Engineer: The binder covers a surface of an HTH gntR-type domain-containing protein formed by its N-terminal loop, nearby helices and a short connecting loop, where leucines lie between arginines.

The target sequence is MQTWDHQLPIYQQLADRLAARLLDGELTEGEPMPSVRALASRYLLNPLTVSRALQALDEDGLLETRRGLGIYVRPGARDRLRQAARERFLHNEWPALRDRLRRLGVTANDLKWEQ

The starting minibinder is SVVRAMGRIFLLILRALREKGNYKGAREAEEQFADLKKFVEKLIEEGKLTKEIADQLFENFVMFLVYEFKLSDELRDSAIEDFREWLRRQ

Computed backbone of the complex, before any changes:
């Protein structure tokens, strides 16, 4: 079921989950976002918390308001989100992981890219 | 009623904010509770409110307030358990 980390803002965790759904293709560019009420019902959150999460995504340039039609996923949002996430991983996360793999003696032959 | 029980427990959180001198936060928390109240009342009207949904809605609401206004983990846990105890008696 839905669980939240007590040590982090819930609205940011929701924004991250919605961004993940965009990356996975469950939310499609150029289509409407689910309504605040639909999201509040799905995630069992106060509608104002949902609105704050949507505002965070809008401030990140992933959403746009179309007057009279609602909130939509902005064209190009998926590619921008993927690029930002890829860059963050390669610059901020990979060096520490690489150093740990080296200490453990893990080589490319130990890693499986195919499942 | 469910809303009255939520409101009673929410007043303890509101008191904690006022005791810290966070009057702006208290006003914001009141707005958040008013919105939750309307949402829960709509769910009741539509016949969609279960004990499980009420429990989760209130837990998430308390978590949001405690994090947003830097209230204690003890207050969070006691508020959540108090509401769960009330639900069990229903």
């Amino acid at each position: 079921m839905q669980t939240w980390d007590h040590q982090l803002p819930i609205y940011q965790q929701l924004a991250d989950r919605l961004a993940a759904r965009l990356l996975d293709g469950e939310l499609t560019e150029g289509e409407p976002m689910p309504s605040v009420r639909a999201l509040a019902s799905r995630y069992l959150l106060n509608p104002l918390t949902v609105s704050r999460a949507l505002q965070a995504l809008d401030e990140d340039g992933l959403l746009e308001t179309r007057r009279g039609l609602g909130i939509y996923v902005r064209p190009g949002a998926r590619d921008r989100l993927r690029q930002a996430a890829r860059e963050r991983f390669l610059h901020n996360e990979w060096p520490a992981l690489r150093d740990r793999l080296r200490r453990l003696g893990v080589t490319a032959n130990d890693l499986k890219w195919e499942q | 009623s469910v809303v009255r029980a939520m409101g009673r427990i929410f007043l303890l959180i509101l008191r904690a904010l006022r005791e810290k001198g966070n009057y702006k936060g208290a006003r914001e928390a009141e707005e958040q509770f008013a919105d939750l109240k309307k949402f829960v009342e709509k769910l009741i009207e539509e016949g969609k409110l279960t004990k499980e949904i009420a429990d989760q809605l209130f837990e998430n609401f308390v978590m949001f307030l405690v994090y947003e206004f830097k209230l204690s983990d003890e207050l969070r846990d006691s508020a959540i358990e108090d509401f769960r105890e009330w639900l069990r008696r229903q």

How do they meet?

Analyst: The structures and changes in binding are all predictions, not measurements. On binder helix 2, Gln32, Asp35 and Phe39 cover target Asn46, Pro47 and Leu48. Helix 3 runs across target Leu44 and Leu45 to the N-terminal loop.

Engineer: Characterise the effect on binding of tryptophan in place of the binder's Glu68, with lysine in place of Arg76.

Analyst: Very unfavourable: predicted binding suffers greatly. Glu68 forms a salt bridge with target Arg52, and Arg76, on helix 4, rests against target His6. The variant cannot be placed reliably. Losing the charge pair may matter, but the mutations are not separated.

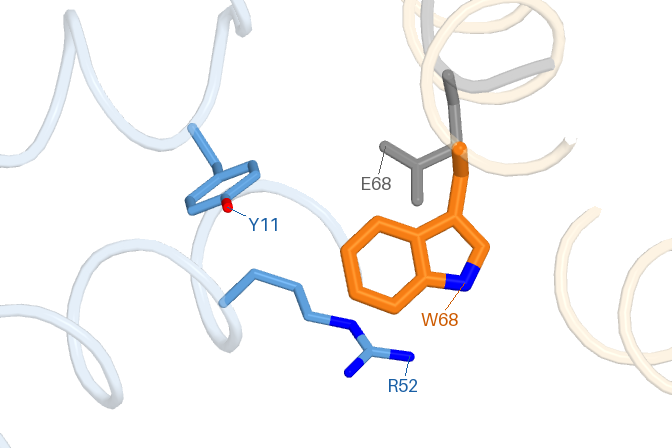
Tryptophan in place of Glu68 near target Tyr11 and Arg52, with the old side chain gray, the new one orange and target residues blue. These views use one predicted model apiece and draw its polar contacts as dashes; some don't hold up in repeat predictions, and the text doesn't count them.

Engineer: True or false: valine in place of Leu36, with glutamine in place of Glu68, would cost some binding.

Analyst: True, much of the predicted binding is lost, and no dependable arrangement emerges. Leu36 only grazes target Asn46. Glutamine keeps Glu68's shape without the charge that suits target Arg52, though valine, a poor helix former, could also contribute.

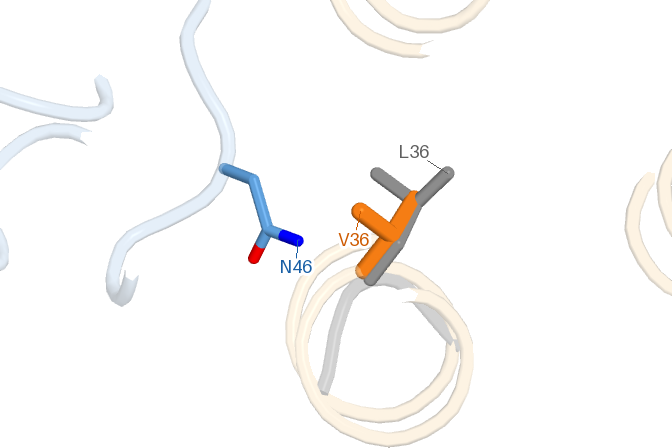
Valine in place of Leu36 near target Asn46, overlaid on the parent's pose.

Engineer: Is binding diminished with threonine in place of Met63 and tyrosine in place of Arg76?

Analyst: Yes, sharply, in the prediction. Met63 nestles against target Trp4, His6 and Ile10, and Arg76 also meets that histidine. The variant's placement is uncertain. Short, branched threonine probably lacks methionine's reach, but either mutation could be responsible.

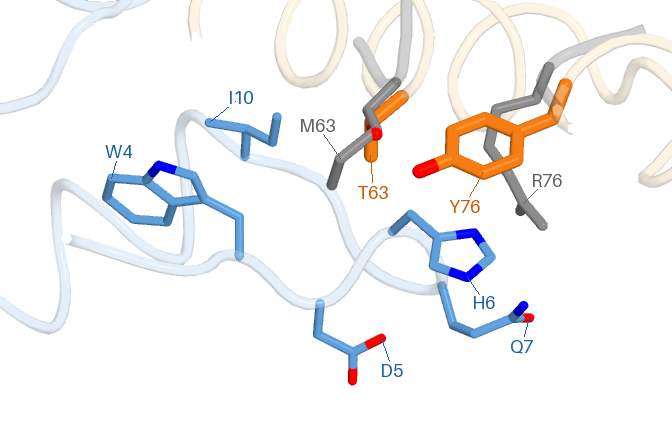
Threonine in place of Met63 and tyrosine in place of Arg76, with target Trp4, His6 and Ile10.

Engineer: How is the thermodynamic favourability of binding affected by tyrosine in place of Phe39 and aspartate in place of Glu68?

Analyst: It is computed to fall steeply, leaving the new contacts unclear. Phe39 lies against target Arg37, Ala40 and Pro47, where an added hydroxyl may fit poorly. Aspartate keeps its charge but may fall short of target Arg52.

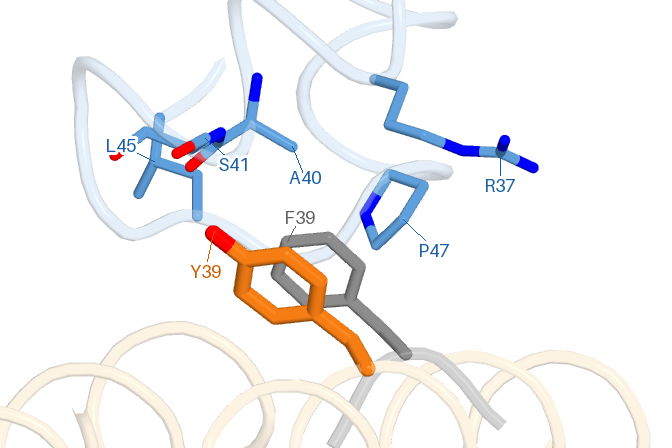
Tyrosine in place of Phe39, with target Arg37, Ala40 and Pro47.

Engineer: Characterise phenylalanine in place of Gln32 together with tryptophan in place of Glu46.

Analyst: Strongly unfavourable for modelled binding, with no settled pose. In the parent, Gln32 hydrogen-bonds to target Asn46 through backbone and side chain and touches target Leu48. Glu46 has no consistent partner, so position 32 is the likelier cause.

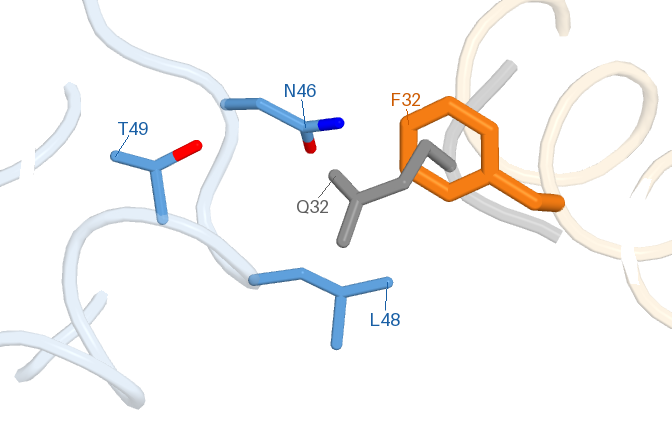
Phenylalanine in place of Gln32 near target Asn46 and Leu48, overlaid on the parent's pose.

Engineer: True or false: glutamate in place of Leu36, with tyrosine in place of Asp73, would weaken binding.

Analyst: True, the expected loss is large, and the binder has no clear position. Leu36 only brushes target Asn46 and Asp73 makes no lasting contact, so the parent's contacts do not explain this.

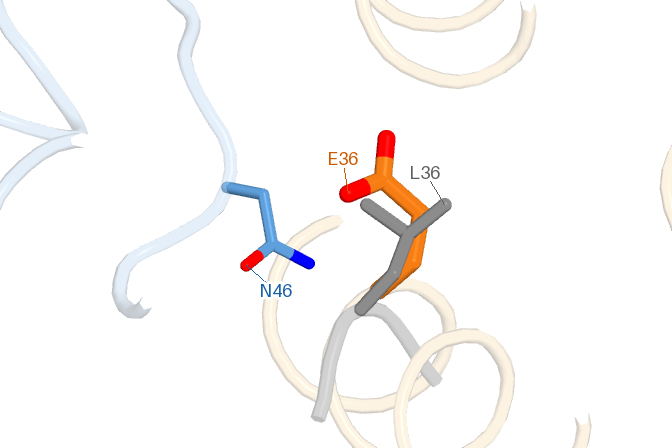
Glutamate in place of Leu36, beside target Asn46.

Engineer: Is binding diminished with just tyrosine in place of Gln32?

Analyst: Yes, predicted binding is greatly diminished, with no trustworthy pose. This shows position 32 is sensitive by itself. A rigid aromatic ring probably cannot reproduce the way slender, polar glutamine fits against target Asn46 and Leu48.

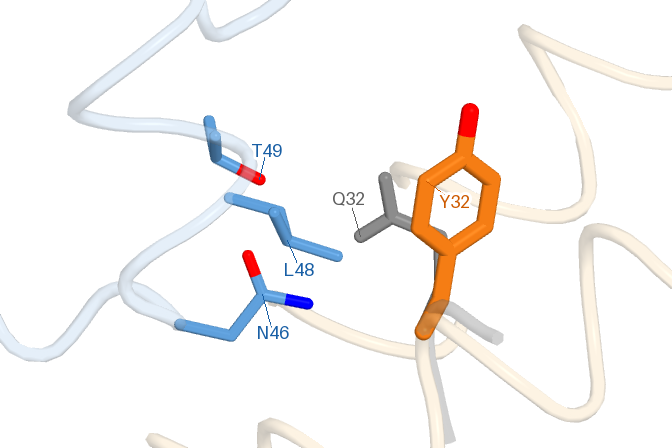
Tyrosine in place of Gln32, with target Asn46, Leu48 and Thr49.

Engineer: How does the favourability of binding respond to glutamate in place of Tyr67?

Analyst: It drops a long way in the prediction. Tyr67, on helix 3, lies along target Gln7, Leu8 and Pro9. The variant finds no definite placement, plausibly because a small charged group cannot replace a broad ring against that loop.

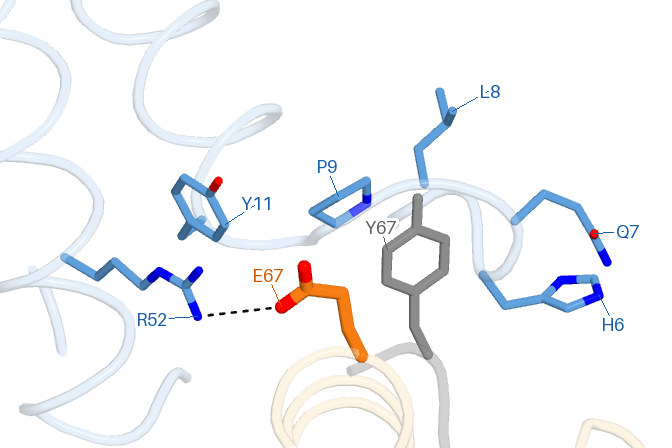
Glutamate in place of Tyr67, with target Gln7, Leu8 and Pro9.

Engineer: Characterise aspartate in place of Lys42 with glutamate in place of Ile53.

Analyst: Favourable: predicted binding improves, and this variant becomes the parent. Lys42, on helix 2, hardly meets target Arg37, whereas Asp42 forms a salt bridge with it. Glu53 leans on target Leu44, as isoleucine does. Turning like charges into opposite ones is the likely benefit, though neither mutation is tested alone.

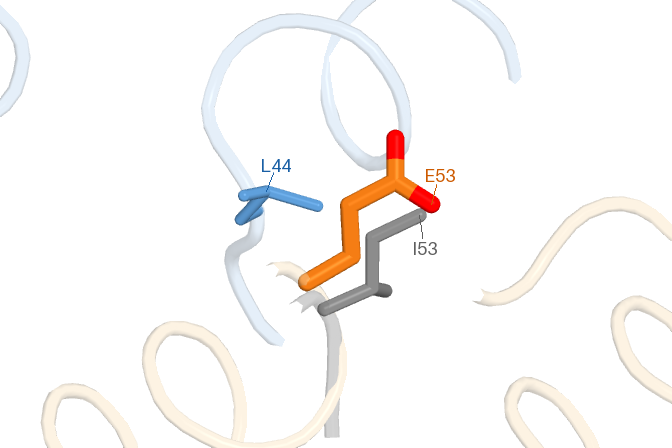
Glutamate in place of Ile53, beside target Leu44.

Engineer: True or false: tryptophan in place of Phe39, with leucine in place of Arg76, would cost this parent some binding.

Analyst: True, the computed loss is severe. Trp39 keeps target Ala40 and Pro47 but trades target Arg37 for Ser41, and Leu76 loses touch with target His6. Gln32 loses a hydrogen bond to target Asn46, while Asp35 gives up its packing against target Pro47 and its bond to the backbone of target Leu48. The larger ring may displace helix 2.

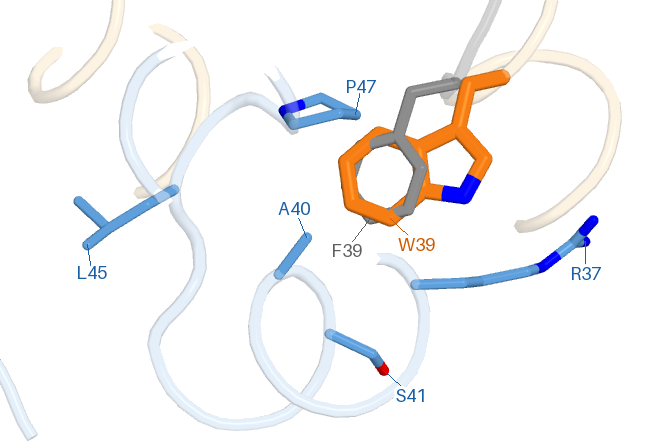
Tryptophan in place of Phe39, with target Arg37, Ala40, Ser41 and Pro47.

Engineer: Is binding diminished with glutamate in place of Gln32 and arginine in place of Gln56?

Analyst: No, it is predicted to be about the same, and the parent stays. Glu32 retains glutamine's contacts and gains a salt bridge to target Arg52, but Glu68 loses its own, so the exchange may cancel out. Arg56 touches target Leu44, just as Gln56 does.

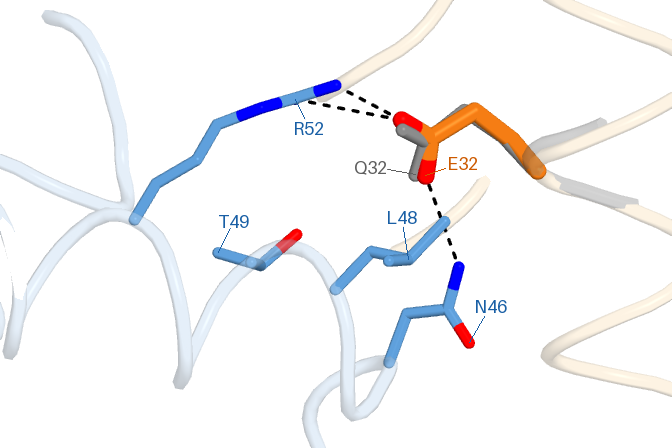
Glutamate in place of Gln32, with target Asn46, Leu48 and Arg52.

Engineer: How is favourability affected by isoleucine in place of Glu46 and methionine in place of Leu57?

Analyst: Modelled binding becomes far less favourable. In this parent, Glu46 has a salt bridge with target Arg37, which isoleucine cannot make. Leu57 touches target Leu44 and Leu45, while methionine keeps only the former. Either loss could matter.

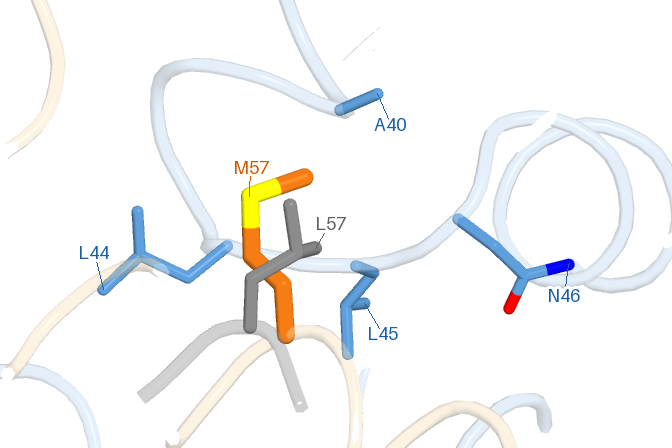
Methionine in place of Leu57, with target Leu44 and Leu45.

Engineer: Characterise the effect of arginine in place of Tyr67.

Analyst: Unfavourable: binding is expected to suffer badly, and the pose is unresolved. Arginine is long and flexible, but apparently no substitute for the ring along target Gln7, Leu8 and Pro9.

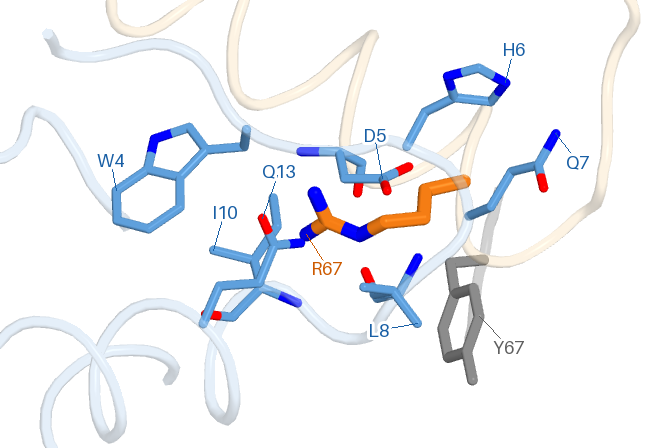
Arginine in place of Tyr67 near target His6, Gln7 and Leu8, overlaid on the parent's pose.

Engineer: True or false: glutamate in place of Tyr67 would cost binding in the current parent.

Analyst: True, the predicted loss is again large, with no reliable placement. Since both charges fare poorly, the missing packing against the target's N-terminal loop is the simplest explanation.

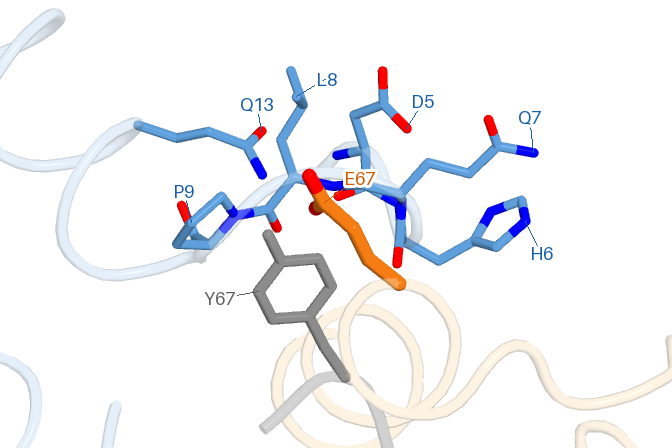
Glutamate in place of Tyr67 near target Gln7, Leu8 and Pro9, overlaid on the parent's pose.

Engineer: Is binding diminished with glutamate in place of Phe64?

Analyst: No, predicted binding is enhanced, and the mutation is carried forward. Phe64, on helix 3, only skims target Ile10, Thr49 and Arg52. Glu64 settles against the isoleucine and threonine and hydrogen-bonds to the latter. That polar match seems to outweigh losing Gln32's side-chain bond to target Asn46 and Asp35's contact with target Leu48.

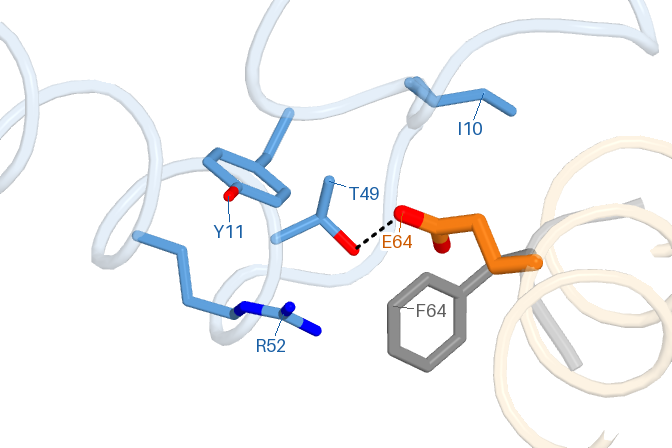
Glutamate in place of Phe64, with target Ile10, Thr49 and Arg52.

Engineer: How is the favourability of binding affected by phenylalanine alone in place of Gln32?

Analyst: It is computed to plunge, and the binder's position becomes doubtful. The parent's Gln32 still touches target Leu48 and bonds through its backbone to target Asn46. As with tyrosine, a ring may obstruct that close approach.

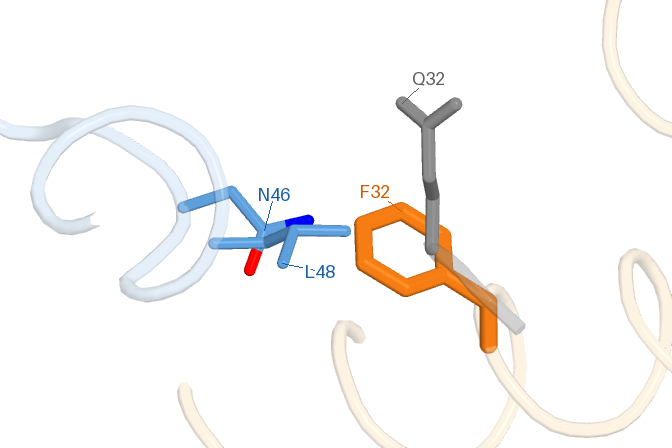
Phenylalanine in place of Gln32 beside target Asn46 and Leu48, superimposed on the parent's pose.

Engineer: Characterise the effect of methionine in place of Gln32.

Analyst: Very unfavourable for predicted binding, with no convincing pose. Methionine is flexible and near glutamine's size, so ring bulk cannot be the whole explanation. With glutamate tolerated in a paired variant, the spot beside target Asn46 and Leu48 appears to need a polar tip.

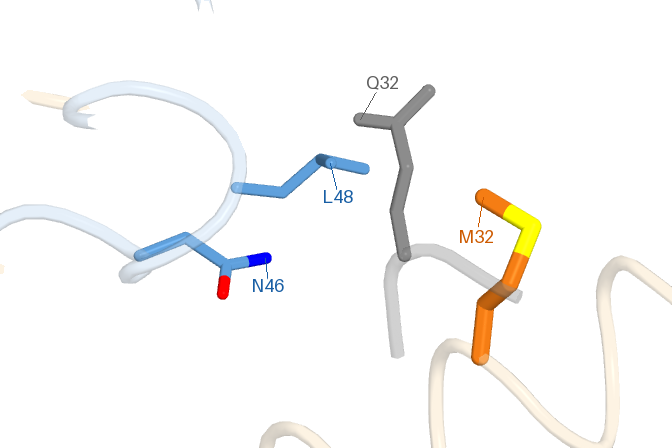
Methionine in place of Gln32 beside target Asn46 and Leu48, superimposed on the parent's pose.

Engineer: True or false: tryptophan in place of Asn60 would cost some binding.

Analyst: True, modelled binding weakens. Asn60, on helix 3, hydrogen-bonds to the backbone of target Leu44 and touches target Leu45. Tryptophan contacts both leucines and reaches target Thr3 and Trp4, but loses the bond. The added packing apparently does not compensate.

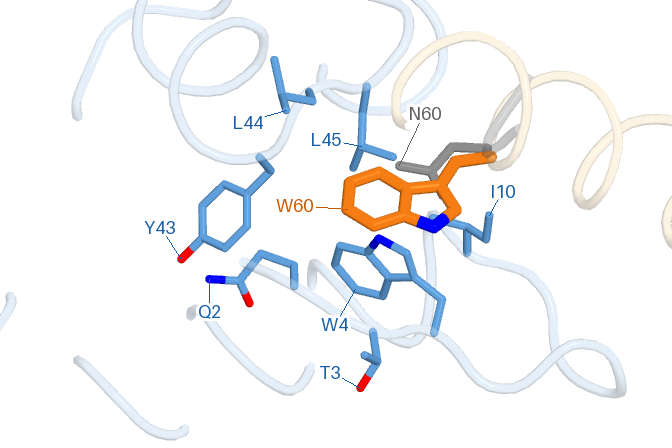
Tryptophan in place of Asn60, with target Thr3, Trp4, Leu44 and Leu45.

Engineer: Which design ranks best overall?

Analyst: The one with aspartate in place of Lys42, glutamate in place of Ile53 and glutamate in place of Phe64. It is predicted to bind far better than the start, with a confidently modelled interface.

Its sequence is SVVRAMGRIFLLILRALREKGNYKGAREAEEQFADLKKFVEDLIEEGKLTKEEADQLFENFVMELVYEFKLSDELRDSAIEDFREWLRRQ

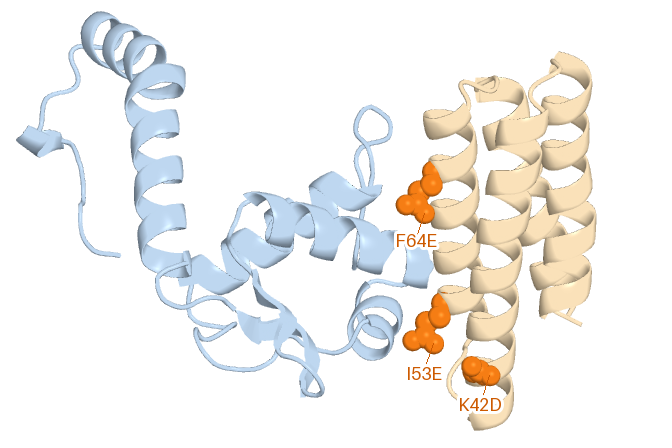
The whole final complex, with the target pale blue, the binder pale orange and side chains that differ from the start as orange spheres.

Engineer: What does this target want from a binder?

Analyst: The predictions favour acidic side chains facing its arginines: Asp42 and Glu46 at target Arg37, and Glu68 at target Arg52. They favour nonpolar or aromatic packing from Phe39 at target Ala40 and Pro47, Leu57 at target Leu44 and Leu45, and Met63 and Tyr67 along the N-terminal segment. Of these positions, only 67 is tested alone.

They also favour modest polar side chains where hydrogen-bond partners lie close: Gln32 beside target Asn46, Asn60 at the backbone of target Leu44, and Glu64 at target Thr49. They argue against aromatics or methionine at binder position 32, either charge at 67, and trading the hydrogen bond at 60 for bulk.